# Fitting a minibinder to a GCN5-related N-acetyltransferase

The starting design is a 72-residue minibinder that lays its second and third helices against a GCN5-related N-acetyltransferase from Candidatus Marinimicrobia. Every structure here is a computed model, and every effect on binding is predicted from such models rather than measured.

Target sequence: MDETKITLHRWQEPAACHVIQKIRYEVFVEEQKVPADEEIDRFDPVSLHVLVHLKTRNGVYEPVATGRLISDGHIGRIAVLKPYRGRGIGLLMMEVLEKKAMEKGISTVELDAQLQALPFYEKAGYIPYGCVFMDAGILHKKMKKILNNRNNEM

Starting binder: QKAGSPNASLSAKQEQAVDQLEEMIEELDDGKSGPSKEVMRQLVEQMKETTSEEDFKRYAQALIRLIKIIRQ

Computed backbone of the complex, before any changes:
Amino acid sequence: MDETKITLHRWQEPAACHVIQKIRYEVFVEEQKVPADEEIDRFDPVSLHVLVHLKTRNGVYEPVATGRLISDGHIGRIAVLKPYRGRGIGLLMMEVLEKKAMEKGISTVELDAQLQALPFYEKAGYIPYGCVFMDAGILHKKMKKILNNRNNEM
Amino acid sequence: QKAGSPNASLSAKQEQAVDQLEEMIEELDDGKSGPSKEVMRQLVEQMKETTSEEDFKRYAQALIRLIKIIRQ
């Protein structure tokens, strides 16, 4: 169960979109109680989406995680199915999305972290800023990470 | 006296909850909870300033959950 496949998608791909929605529904709606009518938003059609599949013992790839990058550098909708947490999948997705942001010339990525996820994003190199705020019934904190400061002749 | 909204006032029960949360936060190991500890202190200050009982409860619940995660 250690073979990982990472693919990138647009919302307009029907098969991928369906899988992304299933993962997000399970994590945000069923587990976190986000209202279902607030889960999909106006940024989904214009975002880059990541899907992570794991190869099962049957040789079948099962989708287990998703995340997205908006063109302005905002990362969101980070969801890993509960049985697959604690395996570094979330950090892997962050690395992929950050690399794509750099390829687009984005030097700072931002996200709205659910408060309970602060330790995860801090380990991923994000720094909190601004005020705590409410969104979809869950408290959040804005966080950011500078990407293009790699100490190359800086 | 820091001037906030003139309707920012805590009940005795709410003040006791704030005191308990402040104690729990300060007991956390600074090495394990660095930037998160500062965010939690900020949230406690927001709890003291809010006039909404609903928001007060949400802030308290979020703090308790985050403290549990850090202690693990």

The site combines a helical stretch of the target, from L115 to E122, with strands and loops between P128 and K141. On the binder's helix 2, P35 and S36 meet the target's E122, V39 and L43 make nonpolar contacts, and Q42 forms hydrogen bonds. Helix 3 runs from the target's M134 and L139 across to Q116 and P119. Each trial edits the best design so far, called the parent.

## The contact faces of helices 2 and 3

Trial 1 makes the edit A62W, and the complex is predicted to form far less readily. In the parent, A62 on helix 3 only grazes the target's L115 and L139. That might look like room to grow, but the tryptophan variant cannot be placed reliably on the target, suggesting that the gap is too small for its rings. Alanine stays.

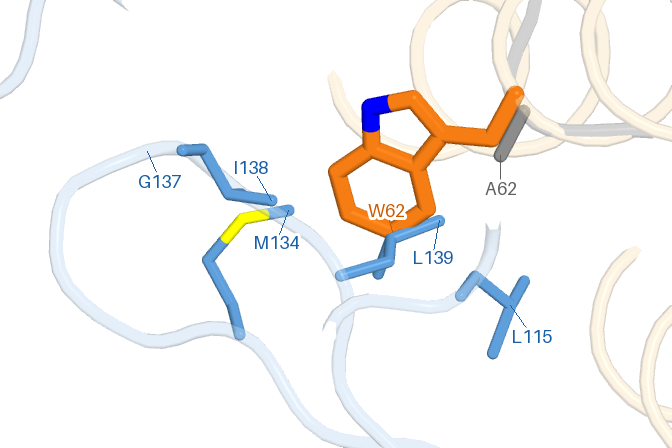
A62W laid onto the parent's pose near target L115, M134 and L139, with the old side chain gray, the new one orange and target residues blue. Only one of the repeated predictions is pictured each time, with dashes for its possible hydrogen bonds; the text counts only contacts that most of the models share.

Trial 2 pairs Q46M with L66F, which appears detrimental to predicted binding. Q46 on helix 2 lightly touches the target's V132, while L66 on helix 3 rests against its P119. Both replacements offer nonpolar surface, yet the modelled complex is too uncertain to show what they touch or which is responsible. Neither is kept.

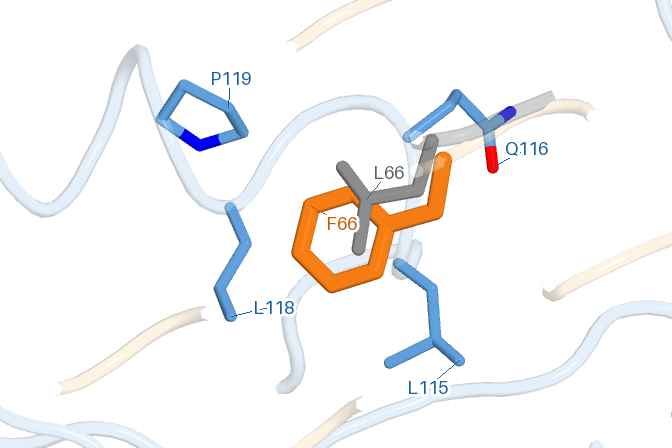
L66F with target L115, Q116, L118 and P119.

Trial 3 brings Q46D and I69S, and predicted affinity worsens sharply. Aspartate puts a charge near the target's nonpolar V132, and serine shortens a helix 3 side chain that leans on the target's Q116. Either could be costly, though no dependable pose emerges to check this. The parent stands.

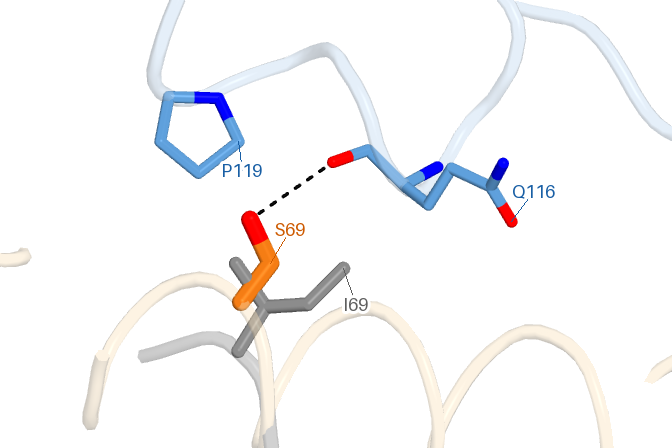
I69S with target Q116 and P119.

Trial 4, V39R with L43I, amounts to a large predicted setback. On helix 2, V39 nestles among the target's L118, P128 and K141, and L43 covers its V132 and L139. Arginine may crowd that space and repel K141, while isoleucine branches closer to the backbone than leucine and may fit differently. The variant's placement is unresolved, so these remain guesses, and both edits are dropped.

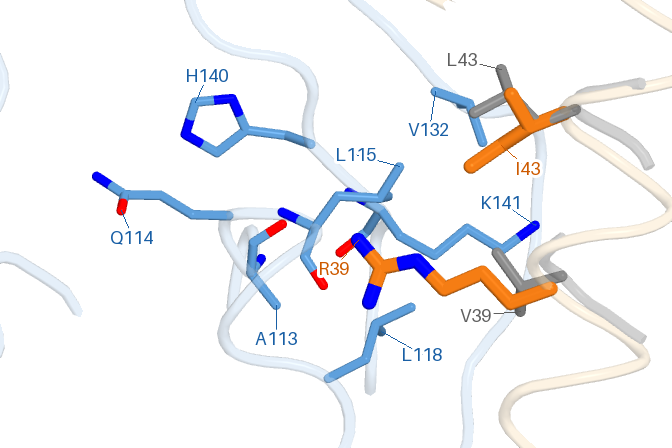
V39R and L43I laid onto the parent's pose near target L115, L118, V132 and K141.

Applied to the parent in trial 5, S36H and I70M strongly disfavor modelled binding. S36 hydrogen-bonds to the target's E122 through both backbone and side chain, whereas I70 on helix 3 just brushes the target's P119. Histidine may be too bulky for serine's close approach, but with paired edits and no trustworthy pose the cause stays open. The parent is unchanged.

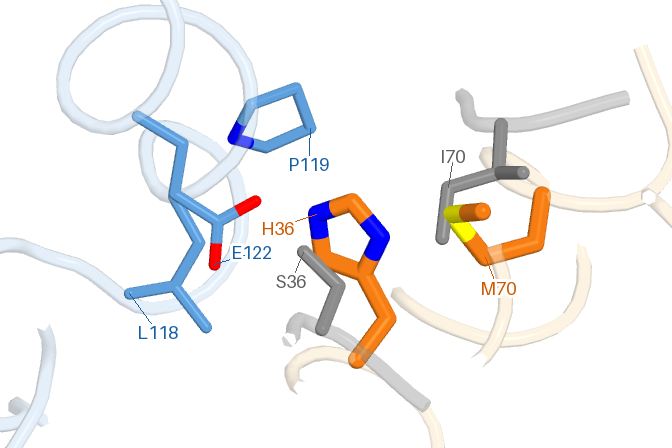
S36H and I70M with target L118, P119 and E122.

## The start of helix 2

With P35R and L66F in trial 6, the complex is expected to form far less readily. P35 lies against the target's E122 and P128, and L66 against its P119. Arginine could in principle pair with E122, but no convincing arrangement appears, and the pair is discarded. L66F has now been in two losing variants, neither of which isolates it.

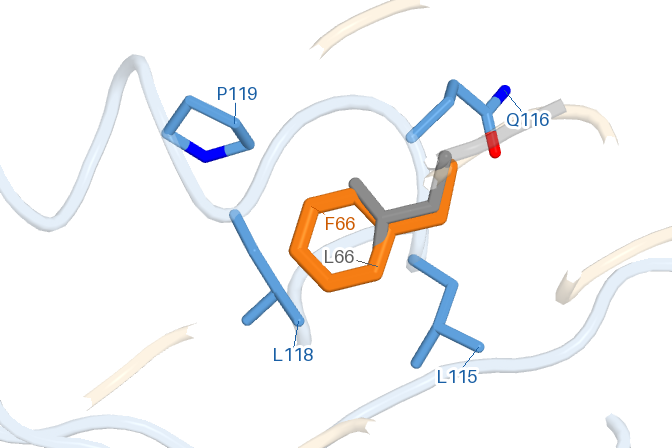
L66F laid onto the parent's pose near target L115, Q116, L118 and P119.

In trial 7, P35V appears beneficial to predicted binding. Valine keeps proline's contact with the target's E122, lets go of P128, and the binder shifts. Its V39 trades the target's P128 for L115, its Q46 settles against C131 and V132, and its S36 loses the hydrogen bonds to E122.

Replacing proline's rigid ring with a compact nonpolar side chain may let helix 2 seat better overall, even at the price of those bonds. The P35V design becomes the parent.

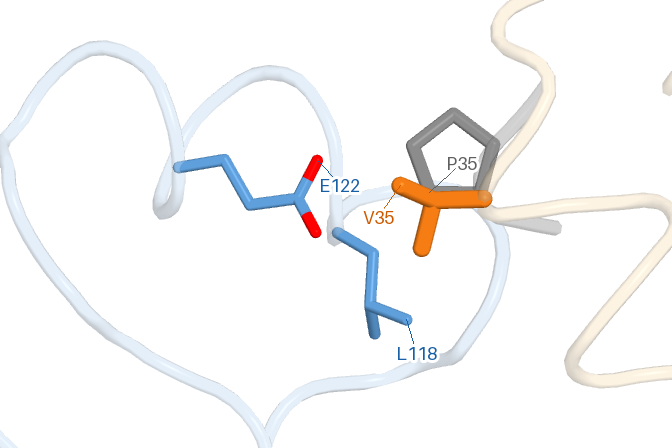
P35V near target L118 and E122, with the old binder laid onto the new pose.

Trial 8 introduces K32R, and predicted affinity holds about level. Neither lysine nor arginine makes lasting contact with the target from this helix 2 position, and the charge is the same, so there is little for the interface to register. The parent keeps K32.

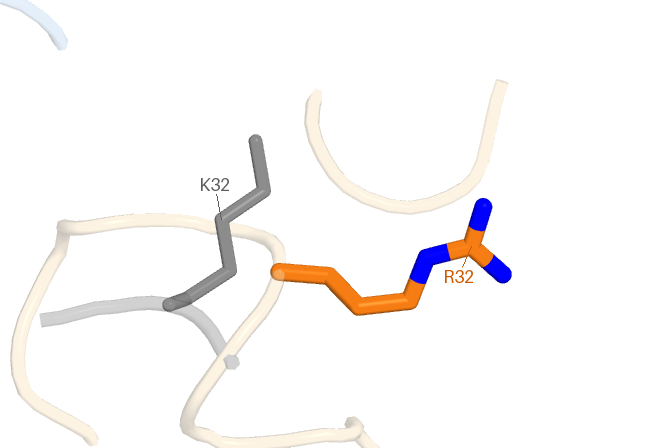
K32R, with no target residue close enough to be drawn.

## Across the target's strands and loops

Trial 9, Q46V with A62V, comes out as a predicted setback. Q46 lies against the target's C131 and V132 and hydrogen-bonds to the V132 backbone, all of which valine gives up. At binder position 62, contact moves from the target's M134 and L139 to L115.

The pose shifts too. The backbone of binder G34 and V35 gains hydrogen bonds to the target's E122, but Q42 loses its bond to the target's G130 and L43 leaves V132. The losses plausibly outweigh the gains, though neither edit can be blamed alone. Both are dropped.

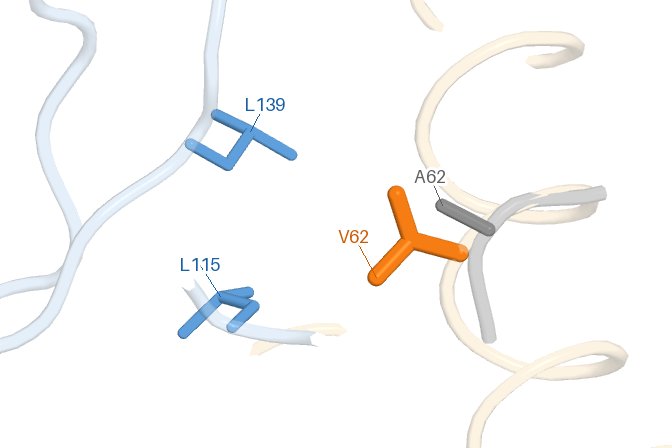
A62V near target L115 and L139, with the old binder laid onto the new pose.

Applied to the parent in trial 10, Q42H is predicted to disfavor binding strongly. Glutamine hydrogen-bonds to the target's K141 and the backbone of G130. Histidine is polar too, but its stiffer ring probably cannot reach the same partners. The variant finds no reliable seat, and Q42 stays.

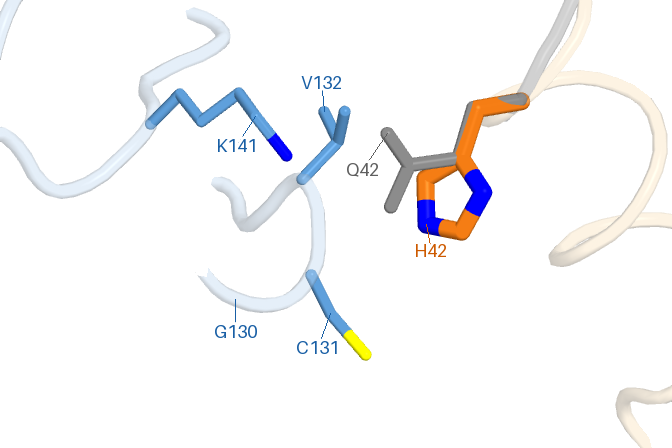
Q42H laid onto the parent's pose near target G130, C131, V132 and K141.

Upon A62K in trial 11, the modelled complex forms far less readily. In this parent, alanine sits snugly against the target's M134 and L139, while the lysine variant has no well-defined pose. A long, charged side chain likely suits this nonpolar spot poorly, and the tryptophan and valine results are also consistent with limited room. Alanine is retained.

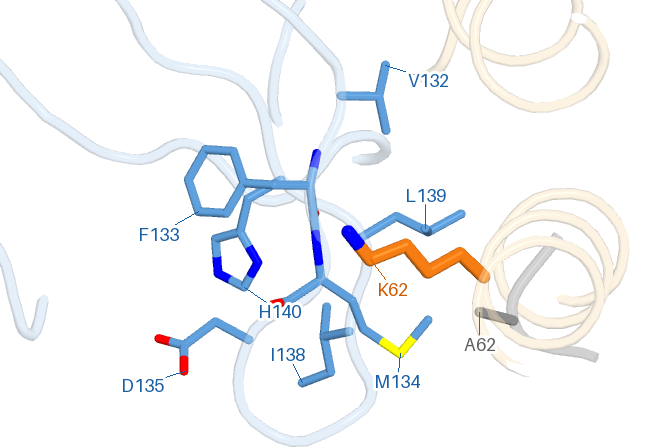
A62K laid onto the parent's pose near target M134, D135, I138 and L139.

In trial 12, L63E appears detrimental to computed binding. Leucine on helix 3 presses against the target's L139, which glutamate hardly reaches. The likely cost is the exchange of a hydrophobic contact for a charge that prefers water. The parent keeps L63.

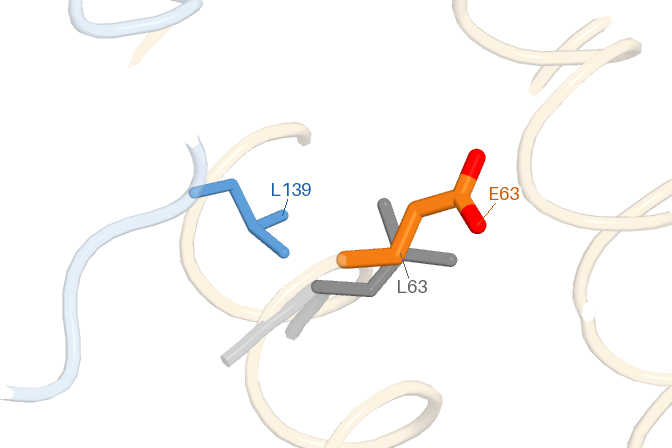
L63E with target L139.

## Around the target's helix and K141

Trial 13 combines S36L and R58M, and predicted affinity worsens. Serine only skims the target's L115 and P119, whereas leucine lies against L118, P119 and E122. On helix 3, methionine keeps arginine's contact with the target's M134 and adds L139.

Locally this looks like progress, but the binder moves. Its V35 and V39 gain the target's P128 and its L66 gains L118, while V39 loses L115, L43 loses L139 and Q46 loses C131. Extra contact at the edited positions may come at the expense of the fit elsewhere. The pair is not kept.

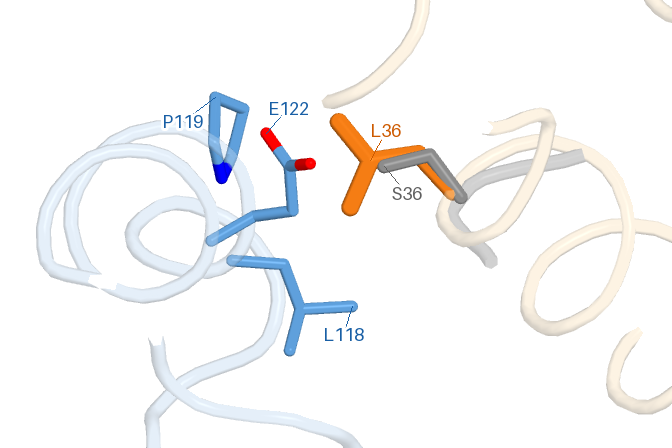
S36L near target L118, P119 and E122, with the old binder laid onto the new pose.

Trial 14, L66Q, is a predicted improvement. Leucine rests on the target's L115 and Q116. Glutamine hydrogen-bonds to Q116 and to the backbone of L139, and also lies against L139. Nearby, binder I69 and I70 close onto Q116, although V39 loses the target's L115 and Q46 loses its packing with C131 and V132.

An amide can both donate and accept hydrogen bonds, so it probably satisfies polar groups that leucine cannot. L66Q joins P35V in the parent.

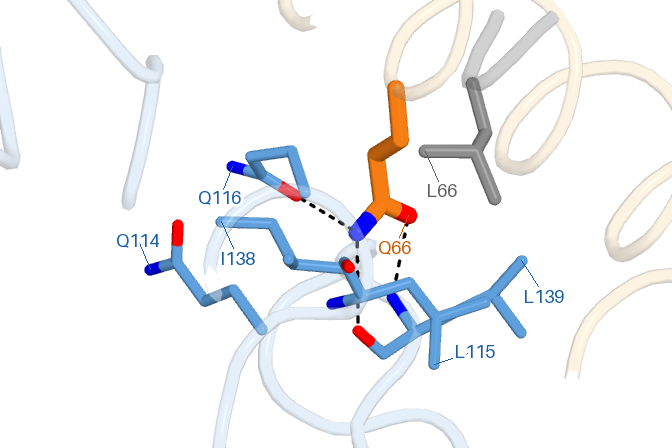
L66Q with target Q114, L115, Q116, I138 and L139.

Applied to this parent in trial 15, S33Y and Q42E favor predicted binding. Early in helix 2, serine's hydrogen bond to the target's E122 gives way to tyrosine resting on P119. Q42, by now only in glancing contact with the target's K141, becomes a glutamate that forms a salt bridge with it.

Aromatic rings often sit well on proline, and opposite charges attract, so either edit or both could supply the gain. They are carried forward together.

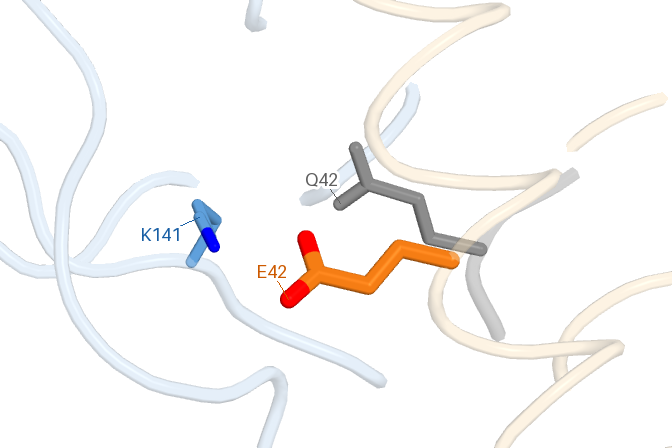
Q42E with target K141.

With K32E in trial 16, the complex is predicted to form about as readily as before. Lysine and glutamate each just graze the target's P119. Indifference even to a charge reversal suggests that this position mostly faces solvent. The parent stays as it is.

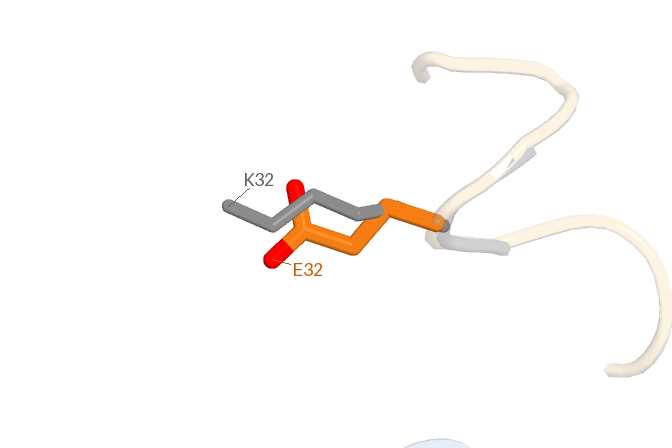
K32E, with no target residue near enough to be drawn.

In trial 17, E42W with R58K appears highly detrimental to modelled binding. Tryptophan cannot form glutamate's salt bridge with the target's K141, and lysine replaces an arginine that leans on the target's M134. The earlier histidine result makes a ring at position 42 suspect, but the edits are not separated and the new pose is uncertain. Both are discarded.

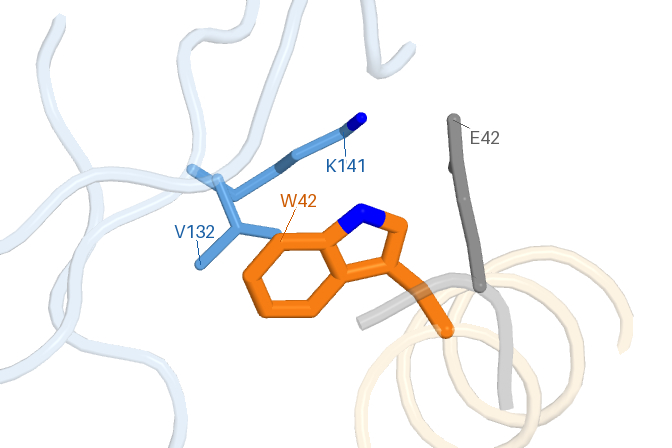
E42W with target V132 and K141.

Trial 18 makes Q66E, and predicted affinity falls. Glutamine contacts the target's Q116, I138 and L139, hydrogen-bonding to Q116 and the L139 backbone. Glutamate lies against L115 and L139 and bonds to the Q116 backbone instead. The side chains are nearly the same shape, so the loss probably reflects the added charge or the missing hydrogen-bond donor. Q66 stays.

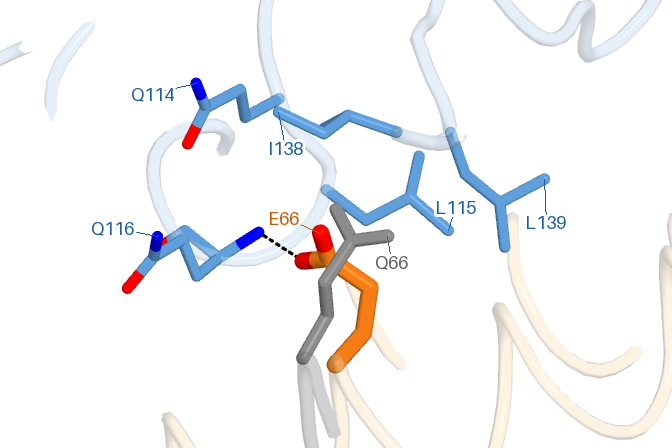
Q66E with target Q114, L115, Q116, I138 and L139.

## What this target wants from a binder

The best design overall comes from trial 15 and carries S33Y, P35V, Q42E and L66Q. It is predicted to bind far better than the starting design, and its interface is modelled with confidence.

Final binder: QKAGSPNASLSAKQEQAVDQLEEMIEELDDGKYGVSKEVMRELVEQMKETTSEEDFKRYAQALIRQIKIIRQ

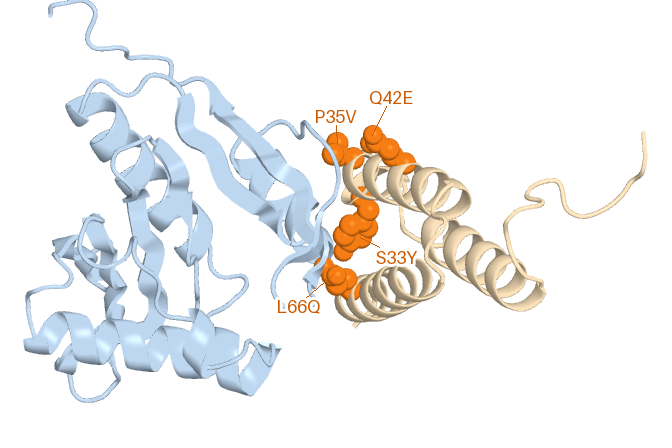
The whole final complex, with the target pale blue, the binder pale orange and the side chains that differ from the start as orange spheres.

The predictions favor a nonpolar center with well-matched polar groups beside it. Binder L43, Y59, A62 and L63 gather around the target's L139, while R58 and Y59 cover its M134, and S36, V39 and M40 meet its L115 and L118 patch. Among the residues tried, position 62 does best as a small alanine and position 63 as a hydrophobic leucine.

Further along helix 3, they favor a neutral amide at position 66, linking the target's Q116 to the L139 backbone. Binder I69 and I70 also rest on Q116, and R65 hydrogen-bonds to the backbone of the target's G137. On helix 2, they favor a compact valine at 35 and, as a pair, tyrosine at 33 against the target's P119 and glutamate at 42 opposite its K141. Position 32 tolerates either charge.

The predictions argue against bulk at 62, rings at 42 and negative charge at 63 or 66. Larger residues at 36 and 39, phenylalanine at 66 and replacements for Q46 or R58 also fare poorly, though only paired edits support those cautions. An edit is best judged across both helices, because a new contact in one place can come with lost contacts in another.